# Side-chain swaps in a minibinder against a PPOX class F420-dependent enzyme

The surface this binder covers is a largely hydrophobic patch of helices, loops and a little strand, with several aromatic side chains and a few charged ones. It belongs to a probable F420-dependent enzyme of the PPOX class from Nocardiopsaceae. The 74-residue minibinder meets it with helix 2, helix 3 and the loop between them.

Target sequence: MADVAFELTPRLRQRVDTERILWLSTASPSGQPAPRPVWFIWDGEAFVVYTFPASAKVAHIRANPKVAVHFNADFSGEEVDVLSGLAEVVTDPRPPSDVPAYREKYEPLVPEIGLTMAQVDEFYSVSVRVTPHRVWDVG

Starting binder: MSEFADSPEGRRLFALLVDRLQRNHGLTEEEVKEIFLEIVELYKAALDYLAKNSSAPFDIEDIANFIDATLKSQ

Folding the sequences together gives this model.
């Protein structure tokens, strides 16, 4: 666990604004790593992920808050960004449509995944805040 | 009938719903089938997207768990 102050790199600062998905890796009760793609925003201090309330990722985080996140690499494999951090579950958050940064980023994409924004608000009723504390230099 | 209902993903969703809804709510398999067909019809576009895209921000198990949880409130 890193003990130094965390700060986003310039590449990460750009990626949090432009990337559609983030990979969130949680640990099952048996210790099995479980990655999945999620939508997210960066709020200046943490990644904020809205999710289904009875999802495996929520159960994993409640049992073990240690998580990793990463972005897709570029085609060449040269833009690799992996972070570790601590996650917390926020129950009864403001709906995704009431969070301007989330709405601006994702509302145009909601029809593409076959939903309405009202359905997103109904289904994605829990949020996870991931506070990163280490950027991994993986190559 | 939608292509999703006959797909591997549709069969997996049905199996998950049978497992959760019979165990947790005492539903018969016929009652679960009715729920499954309603879900497939109501959310056809989202389920079709899920079946075609590995980067979807939801998965079959999340859907099954959500349905299981919401029936408790009824």
């Amino acid at each position: 666990m890193a003990d130094v102050a965390f700060e986003l790199t310039p590449r990460l600062r750009q990626r949090v604004d432009t990337e559609r998905i983030l990979w969130l890796s949680t640990a099952s009760p048996s210790g099995q790593p479980a990655p999945r793609p999620v939508w997210f925003i960066w709020d200046g201090e943490a990644f904020v992920v809205y999710t289904f309330p009875a999802s495996a990722k929520v159960a994993h985080i409640r049992a073990n808050p240690k998580v990793a996140v990463h972005f897709n690499a570029d085609f060449s494999g040269e833009e690799v960004d992996v972070l570790s951090g601590l996650a917390e579950v926020v129950t009864d958050p403001r709906p995704p449509s009431d969070v301007p940064a989330y709405r601006e980023k994702y509302e145009p994409l909601v029809p593409e995944i076959g939903l309405t924004m009202a359905q997103v608000d109904e289904f994605y009723s829990v949020s996870v805040r991931v506070t990163p504390h280490r950027v991994w230099d993986v190559g | 009938m939608s292509e999703f209902a006959d797909s591997p993903e549709g069969r997996r969703l049905f199996a998950l719903l049978v497992d959760r809804l019979q165990r947790n709510h005492g539903l018969t398999e016929e009652e679960v089938k009715e729920i499954f067909l309603e879900i497939v019809e109501l959310y056809k576009a989202a389920l079709d997207y899920l079946a075609k895209n590995s980067s979807a921000p939801f998965d079959i198990e999340d859907i099954a768990n959500f349905i299981d949880a919401t029936l408790k409130s009824q």

All structures here are computed, so read every binding effect as a prediction rather than a measurement. Each design is compared with the parent sequence, meaning the best one so far.

## Design 1: S54V and F66Y

Binder loop residue S54 only grazes target P37, while F66 on helix 3 rests against target F52, P53 and F123. Honestly, the double mutant looks like an improvement in predicted binding.

V54 makes no lasting contact. Y66 keeps both phenylalanines and hydrogen-bonds to target E122. Elsewhere, binder S55 picks up target P37, and binder D62 loses its salt bridge to target K57. Adding a hydroxyl while keeping the ring plausibly helps, though neither swap is tested alone. Both carry forward.

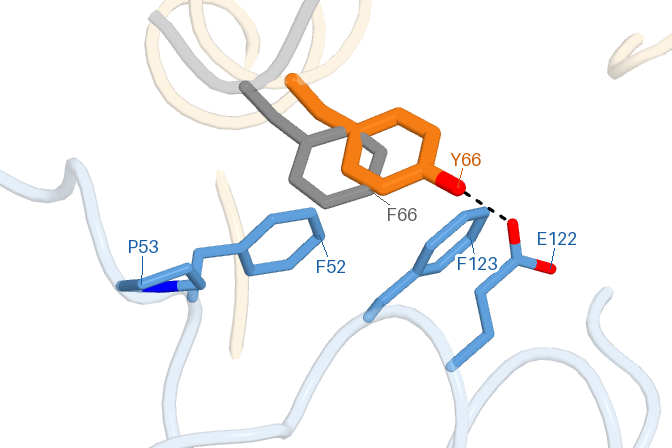
F66Y with target F52, P53, E122 and F123, showing the old side chain in gray, the new one in orange and target residues in blue. The close-ups each come from a single predicted structure, whose polar contacts are dashed; the text follows the consensus of the predictions, so the two can differ.

## Design 2: Y49W, D62I and N65Y

Y49 on helix 2 lies against target E112 and I113. On helix 3, D62 touches target F52, and N65 hydrogen-bonds to the backbone of target A54. This variant's predicted affinity falls sharply.

No reliable bound arrangement emerges, so the parent stays. Two larger aromatics may crowd the interface, and the amide behind that hydrogen bond is gone.

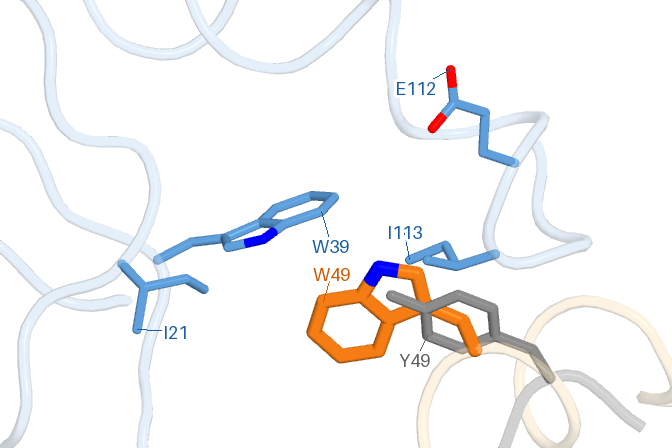
Y49W with target I21, W39, E112 and I113.

## Design 3: A46I and F58S

A46 on helix 2 sits against target G114 and L115, and loop residue F58 contacts target F52 and I113. With these swaps, the binder is expected to bind far less avidly than the parent sequence.

Its placement is uncertain. My reading is that isoleucine adds bulk at a close approach, while serine removes a ring linking two hydrophobic target residues.

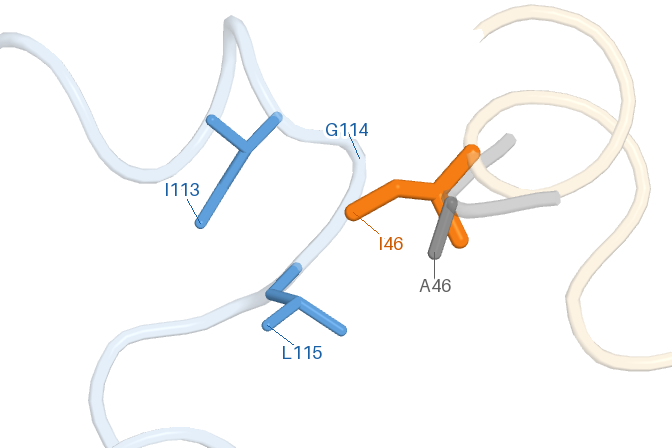
A46I overlaid on the parent pose, with target I113, G114 and L115.

## Design 4: Y49K, F58M and N65V

Y49 and F58 share target I113, and N65 reaches target A54. Bearing these three swaps, the binder is predicted to bind much less strongly.

There are no dependable contacts to inspect. Flexible chains probably replace the two flat rings poorly, and valine's side chain cannot hydrogen-bond.

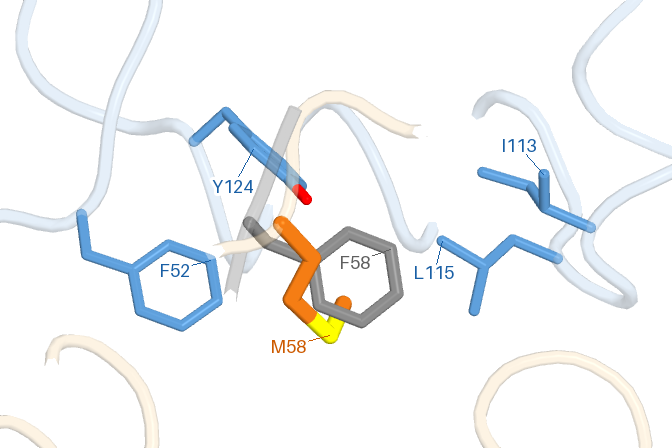
F58M with target F52, I113, L115 and Y124.

## Design 5: Y49I, S55F and Y66I

Y49 covers target E112 and I113, binder loop residue S55 touches target I21 and P37, and Y66 meets target F52, E122 and F123. Put simply, the modelled binder sticks far less tightly with these swaps.

It finds no convincing pose. Isoleucine lacks tyrosine's reach and flat face, which may weaken packing from both helices at once.

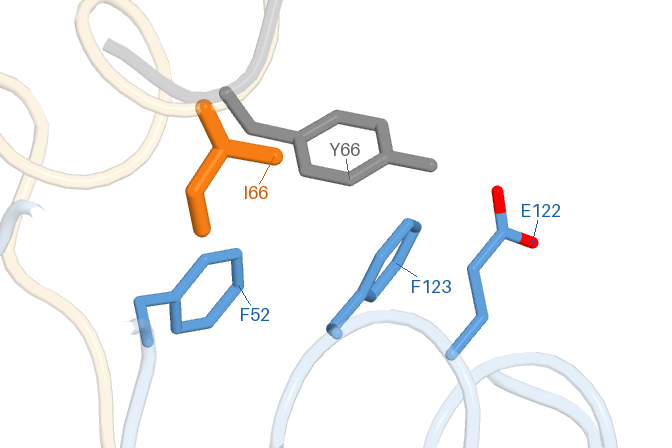
Y66I overlaid on the parent pose, with target F52, E122 and F123.

## Design 6: F58E and Y66K

Both outgoing rings lean on target F52, with F58 also touching target I113 and Y66 touching target F123. Here is the call: predicted binding is way down.

The complex is poorly defined. Lysine could in principle pair with target E122, but burying two charges against hydrophobic residues likely costs more than that would return.

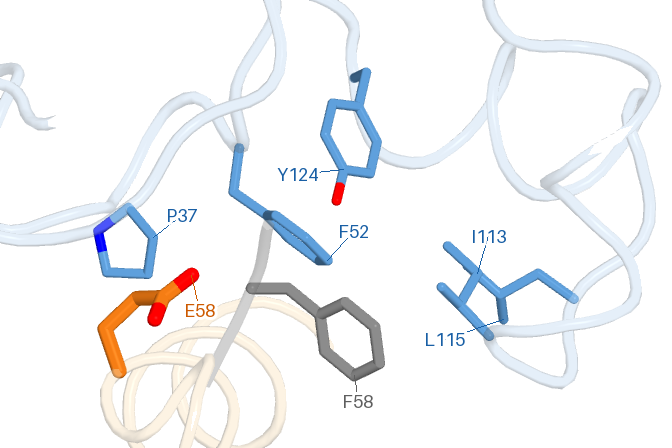
F58E overlaid on the parent pose, with target F52, I113, L115 and Y124.

## Design 7: A46S, S55F and A56Y

A46 nestles against target G114 and L115. In the binder loop, S55 contacts target I21 and P37, and A56 just brushes P37. Honestly, this mutant looks like a big step backward in the prediction.

With no trustworthy pose, I can only suggest that two large rings overfill the loop's space, or that serine is too polar beside target L115.

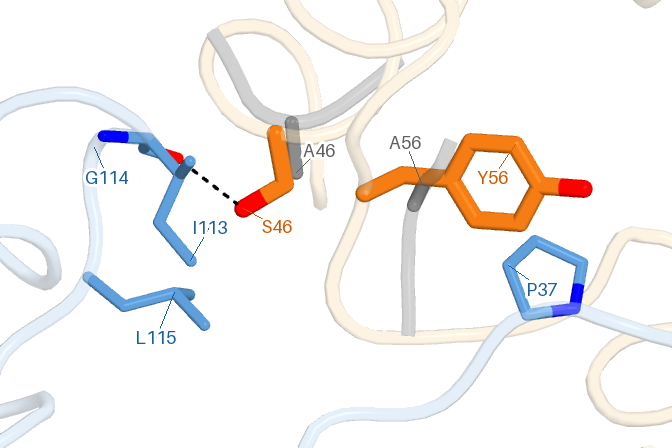
A46S and A56Y with target P37, I113, G114 and L115.

## Design 8: Y43H, A56E and D62A

Y43 on helix 2 rests on target F123, binder A56 skims target P37, and D62 touches target F52. The variant's computed affinity drops steeply.

Its binding geometry is unresolved. Histidine and alanine are both smaller than what they replace, so the two target phenylalanines may lose cover.

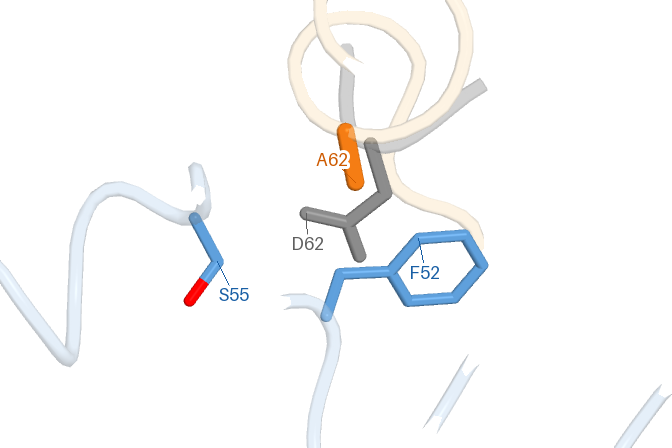
D62A overlaid on the parent pose, with target F52 and S55.

## Design 9: A46V, A56S and F58D

Binder A46 meets target G114 and L115, A56 lies near target P37, and F58 spans target F52 and I113. By prediction, this binder should bind much less avidly than the parent sequence.

It cannot be placed with confidence. A carboxylate in the ring's hydrophobic site is one suspect, and branching at position 46 is another.

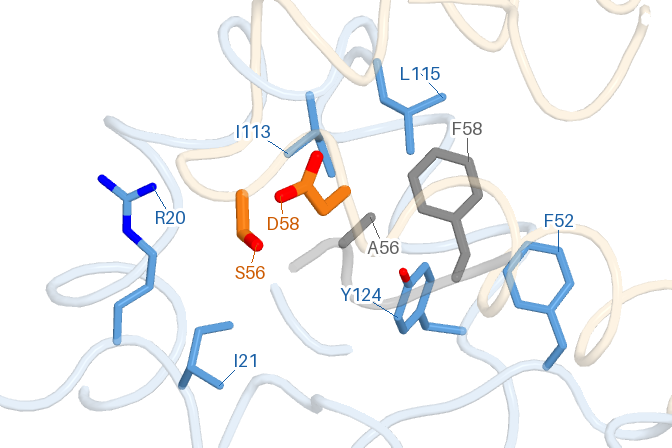
F58D and A56S overlaid on the parent pose, with target I21, F52, I113 and Y124.

## Design 10: Y49I, P57M and D62Y

Loop residue P57 sits on target W39 and I113, with a backbone hydrogen bond to target Y124. Y49 also contacts I113, and D62 adjoins target F52. Carrying these swaps, the modelled binder binds far more weakly.

No clear pose explains why. Removing the ring at 49 or enlarging 62 could each spoil the fit, so this says little about methionine alone.

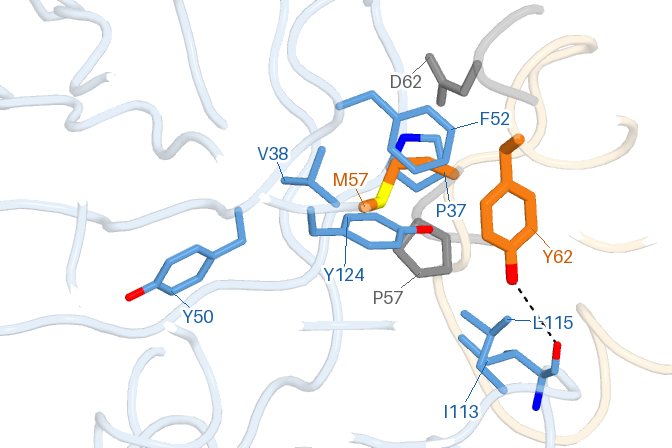
P57M and D62Y with target P37, F52, I113 and Y124.

## Design 11: D62V and Y66L

Both helix 3 residues touch target F52, and Y66 also engages target E122 and F123. Put simply, this pair is predicted to loosen the binder's grip greatly.

The new contacts are uncertain. Both replacements are nonpolar, which suggests that hydrophobicity without the right shape is not enough here.

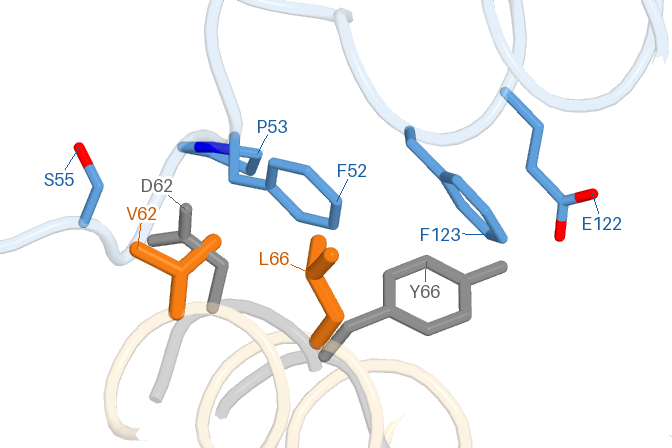
Y66L and D62V overlaid on the parent pose, with target F52, P53, E122 and F123.

## Design 12: Y43R, S55N and F58Y

Y43 contacts target F123, binder S55 contacts target I21 and P37, and F58 contacts target F52 and I113. The call for this trio: computed binding is down by a lot.

No credible complex forms, and design 1 remains the parent. F58Y keeps a ring but may bury an unpaired hydroxyl, though the arginine or asparagine could equally be responsible.

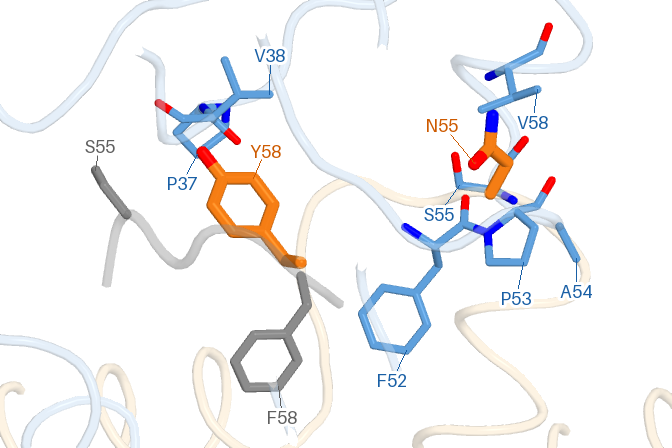
S55N and F58Y overlaid on the parent pose, with target P37, V38, F52 and P53.

## Design 13: A45P, P57V and Y66W

A45 on helix 2 touches target G114, P57 rests on target W39 and I113, and Y66 lies against target F52 and F123 while hydrogen-bonding to E122. Honestly, this mutant looks like an improvement as modelled.

P45 still touches G114. V57 keeps the backbone hydrogen bond to target Y124 and now packs against that residue too. W66 retains both phenylalanines and trades the E122 hydrogen bond for packing.

Binder Y43, A56 and F58 gain contact with target Q119, P37 and L115, respectively, while binder S55 and N65 lose their packing. Broader hydrophobic coverage probably outweighs those losses, but the credit belongs to the set. All three carry forward.

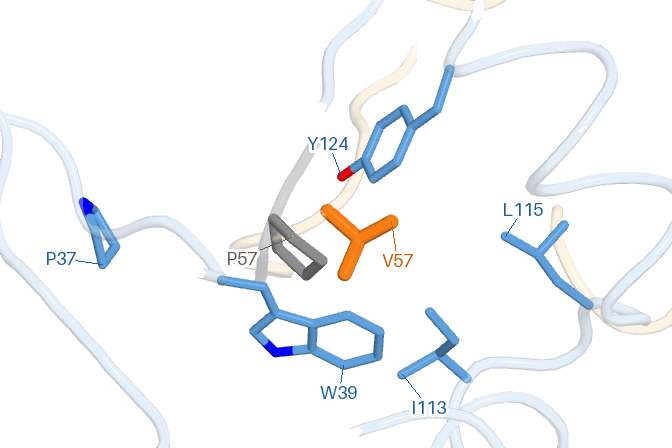
P57V with target P37, W39, I113, L115 and Y124.

## Design 14: D6K, L42K and W66Y

D6, in an early binder loop, has no stable target contact. L42 on helix 2 grazes target Q119, and W66 covers target F52, E122 and F123. The variant's predicted affinity decreases greatly.

Neither lysine holds a contact, and Y66 sits on target F52, P53 and F123. Binder D62 gains interactions with target S55, A56 and K57, including a salt bridge, but F58 loses target F52 and helix 3 residue I63 loses target F123. The polar gains apparently do not repay the lost packing, and the parent stays.

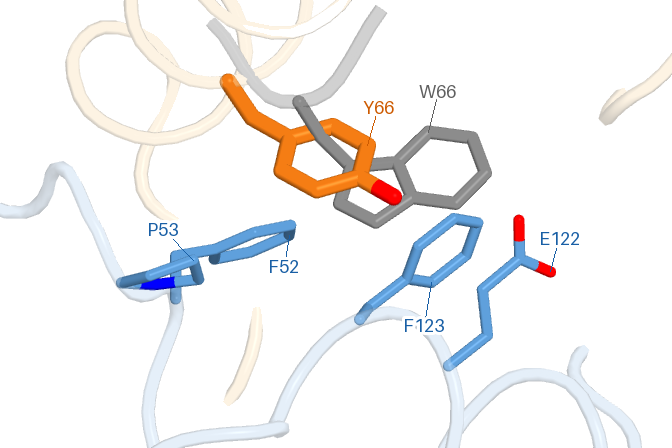
W66Y with target F52, P53, E122 and F123.

## Design 15: D6K, L42K and V54S

Binder D6 and V54 have no steady partners on the target, and L42 only brushes target Q119. With these swaps, the binder is expected to bind more avidly than the parent sequence.

K6 and S54 make no lasting contact, and K42 merely skims target Q119 and E122. Attraction to that glutamate is possible, but the contacts do not really explain the gain. All three carry forward.

Design 14 has the same lysines, which points to W66Y as its likely problem, although the two designs also differ at position 54.

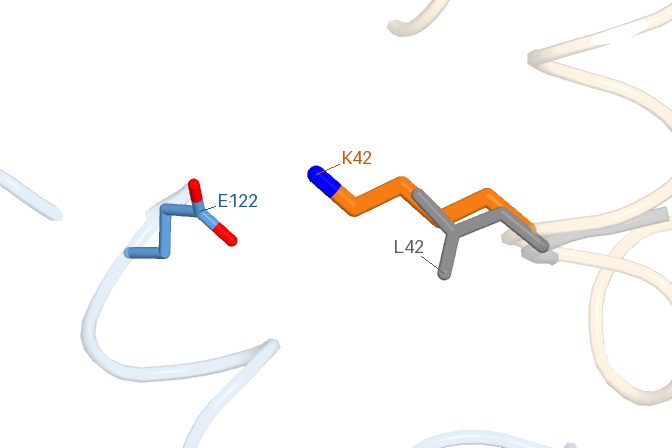
L42K with target E122.

## Design 16: P45N and A46M

P45 touches target G114. A46 sits against target G114 and L115, and its backbone hydrogen-bonds to that of G114. Bearing these swaps, the binder binds much less strongly in the prediction.

N45 keeps its contact. M46 keeps the hydrogen bond and L115, but gives up packing against G114 and reaches target F123. Binder I63 gains target F52, while V57 loses its packing against target I113 and Y124. The longer side chain may shift the binder enough to unseat its loop. Neither swap is kept.

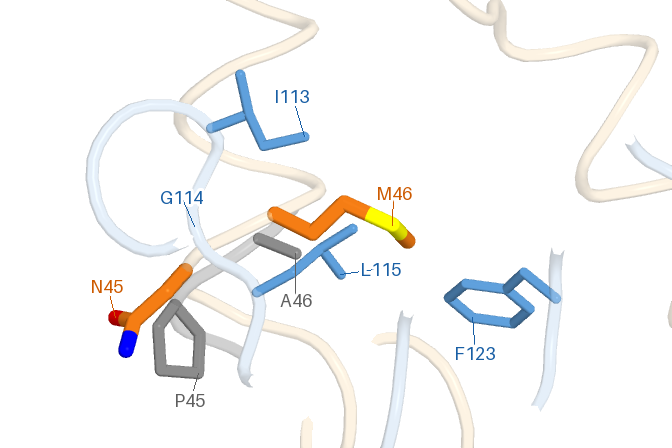
A46M and P45N with target I113, G114, L115 and F123.

## Design 17: P45A, V57P and D62S

P45 meets target G114, V57 contacts target W39, I113 and Y124, and D62 touches target F52. Put simply, these swaps are predicted to make the binder stick far less tightly.

The pose is unreliable. Two swaps undo parts of design 13 while W66 stays, suggesting that tryptophan alone cannot hold the interface, though D62S may share the blame.

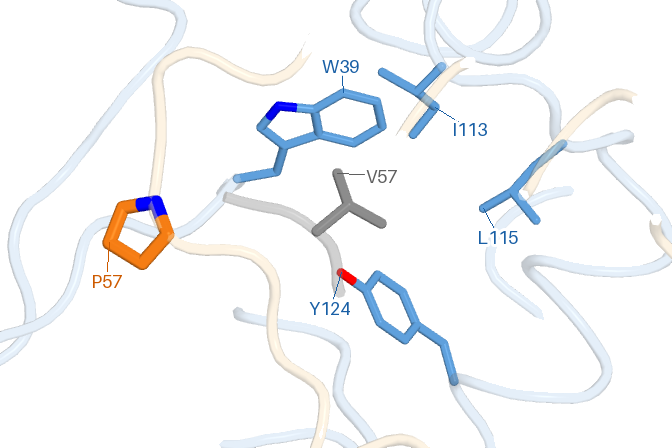
V57P overlaid on the parent pose, with target W39, I113, L115 and Y124.

## What this target wants from a binder

Design 15 is the best overall, with a confidently modelled interface and predicted binding far better than the start. Its net swaps are D6K, L42K, A45P, P57V and F66W.

Final binder: MSEFAKSPEGRRLFALLVDRLQRNHGLTEEEVKEIFLEIVEKYKPALDYLAKNSSAVFDIEDIANWIDATLKSQ

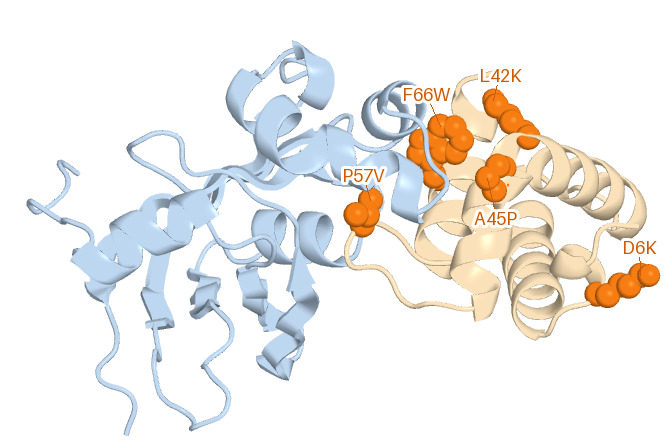
The final complex, with the target in pale blue, the binder in pale orange and side chains that differ from the start as orange spheres.

The predictions favor aromatic cover over the hydrophobic patch. Binder W66 lies on target F52, E122 and F123, and F58 on target F52, I113 and L115. Binder Y43 and I63 add cover on F123, while Y49 covers target E112 and I113. At position 66, tryptophan appears preferable to tyrosine.

Between the rings, they favor compact side chains: binder P45 and A46 against target G114, and V57 against target W39, I113 and Y124, with backbone hydrogen bonds from positions 46 and 57. Aspartate looks worth keeping at 62, since every design replacing it fares much worse.

They disfavor charged or aliphatic residues at 58 and 66, anything larger than alanine at 46, and bulky rings at binder positions 55 and 56. Even designs with ring-for-ring swaps at 43, 49 or 58 fare poorly. Every swap comes with others, so these preferences are inferences from combinations.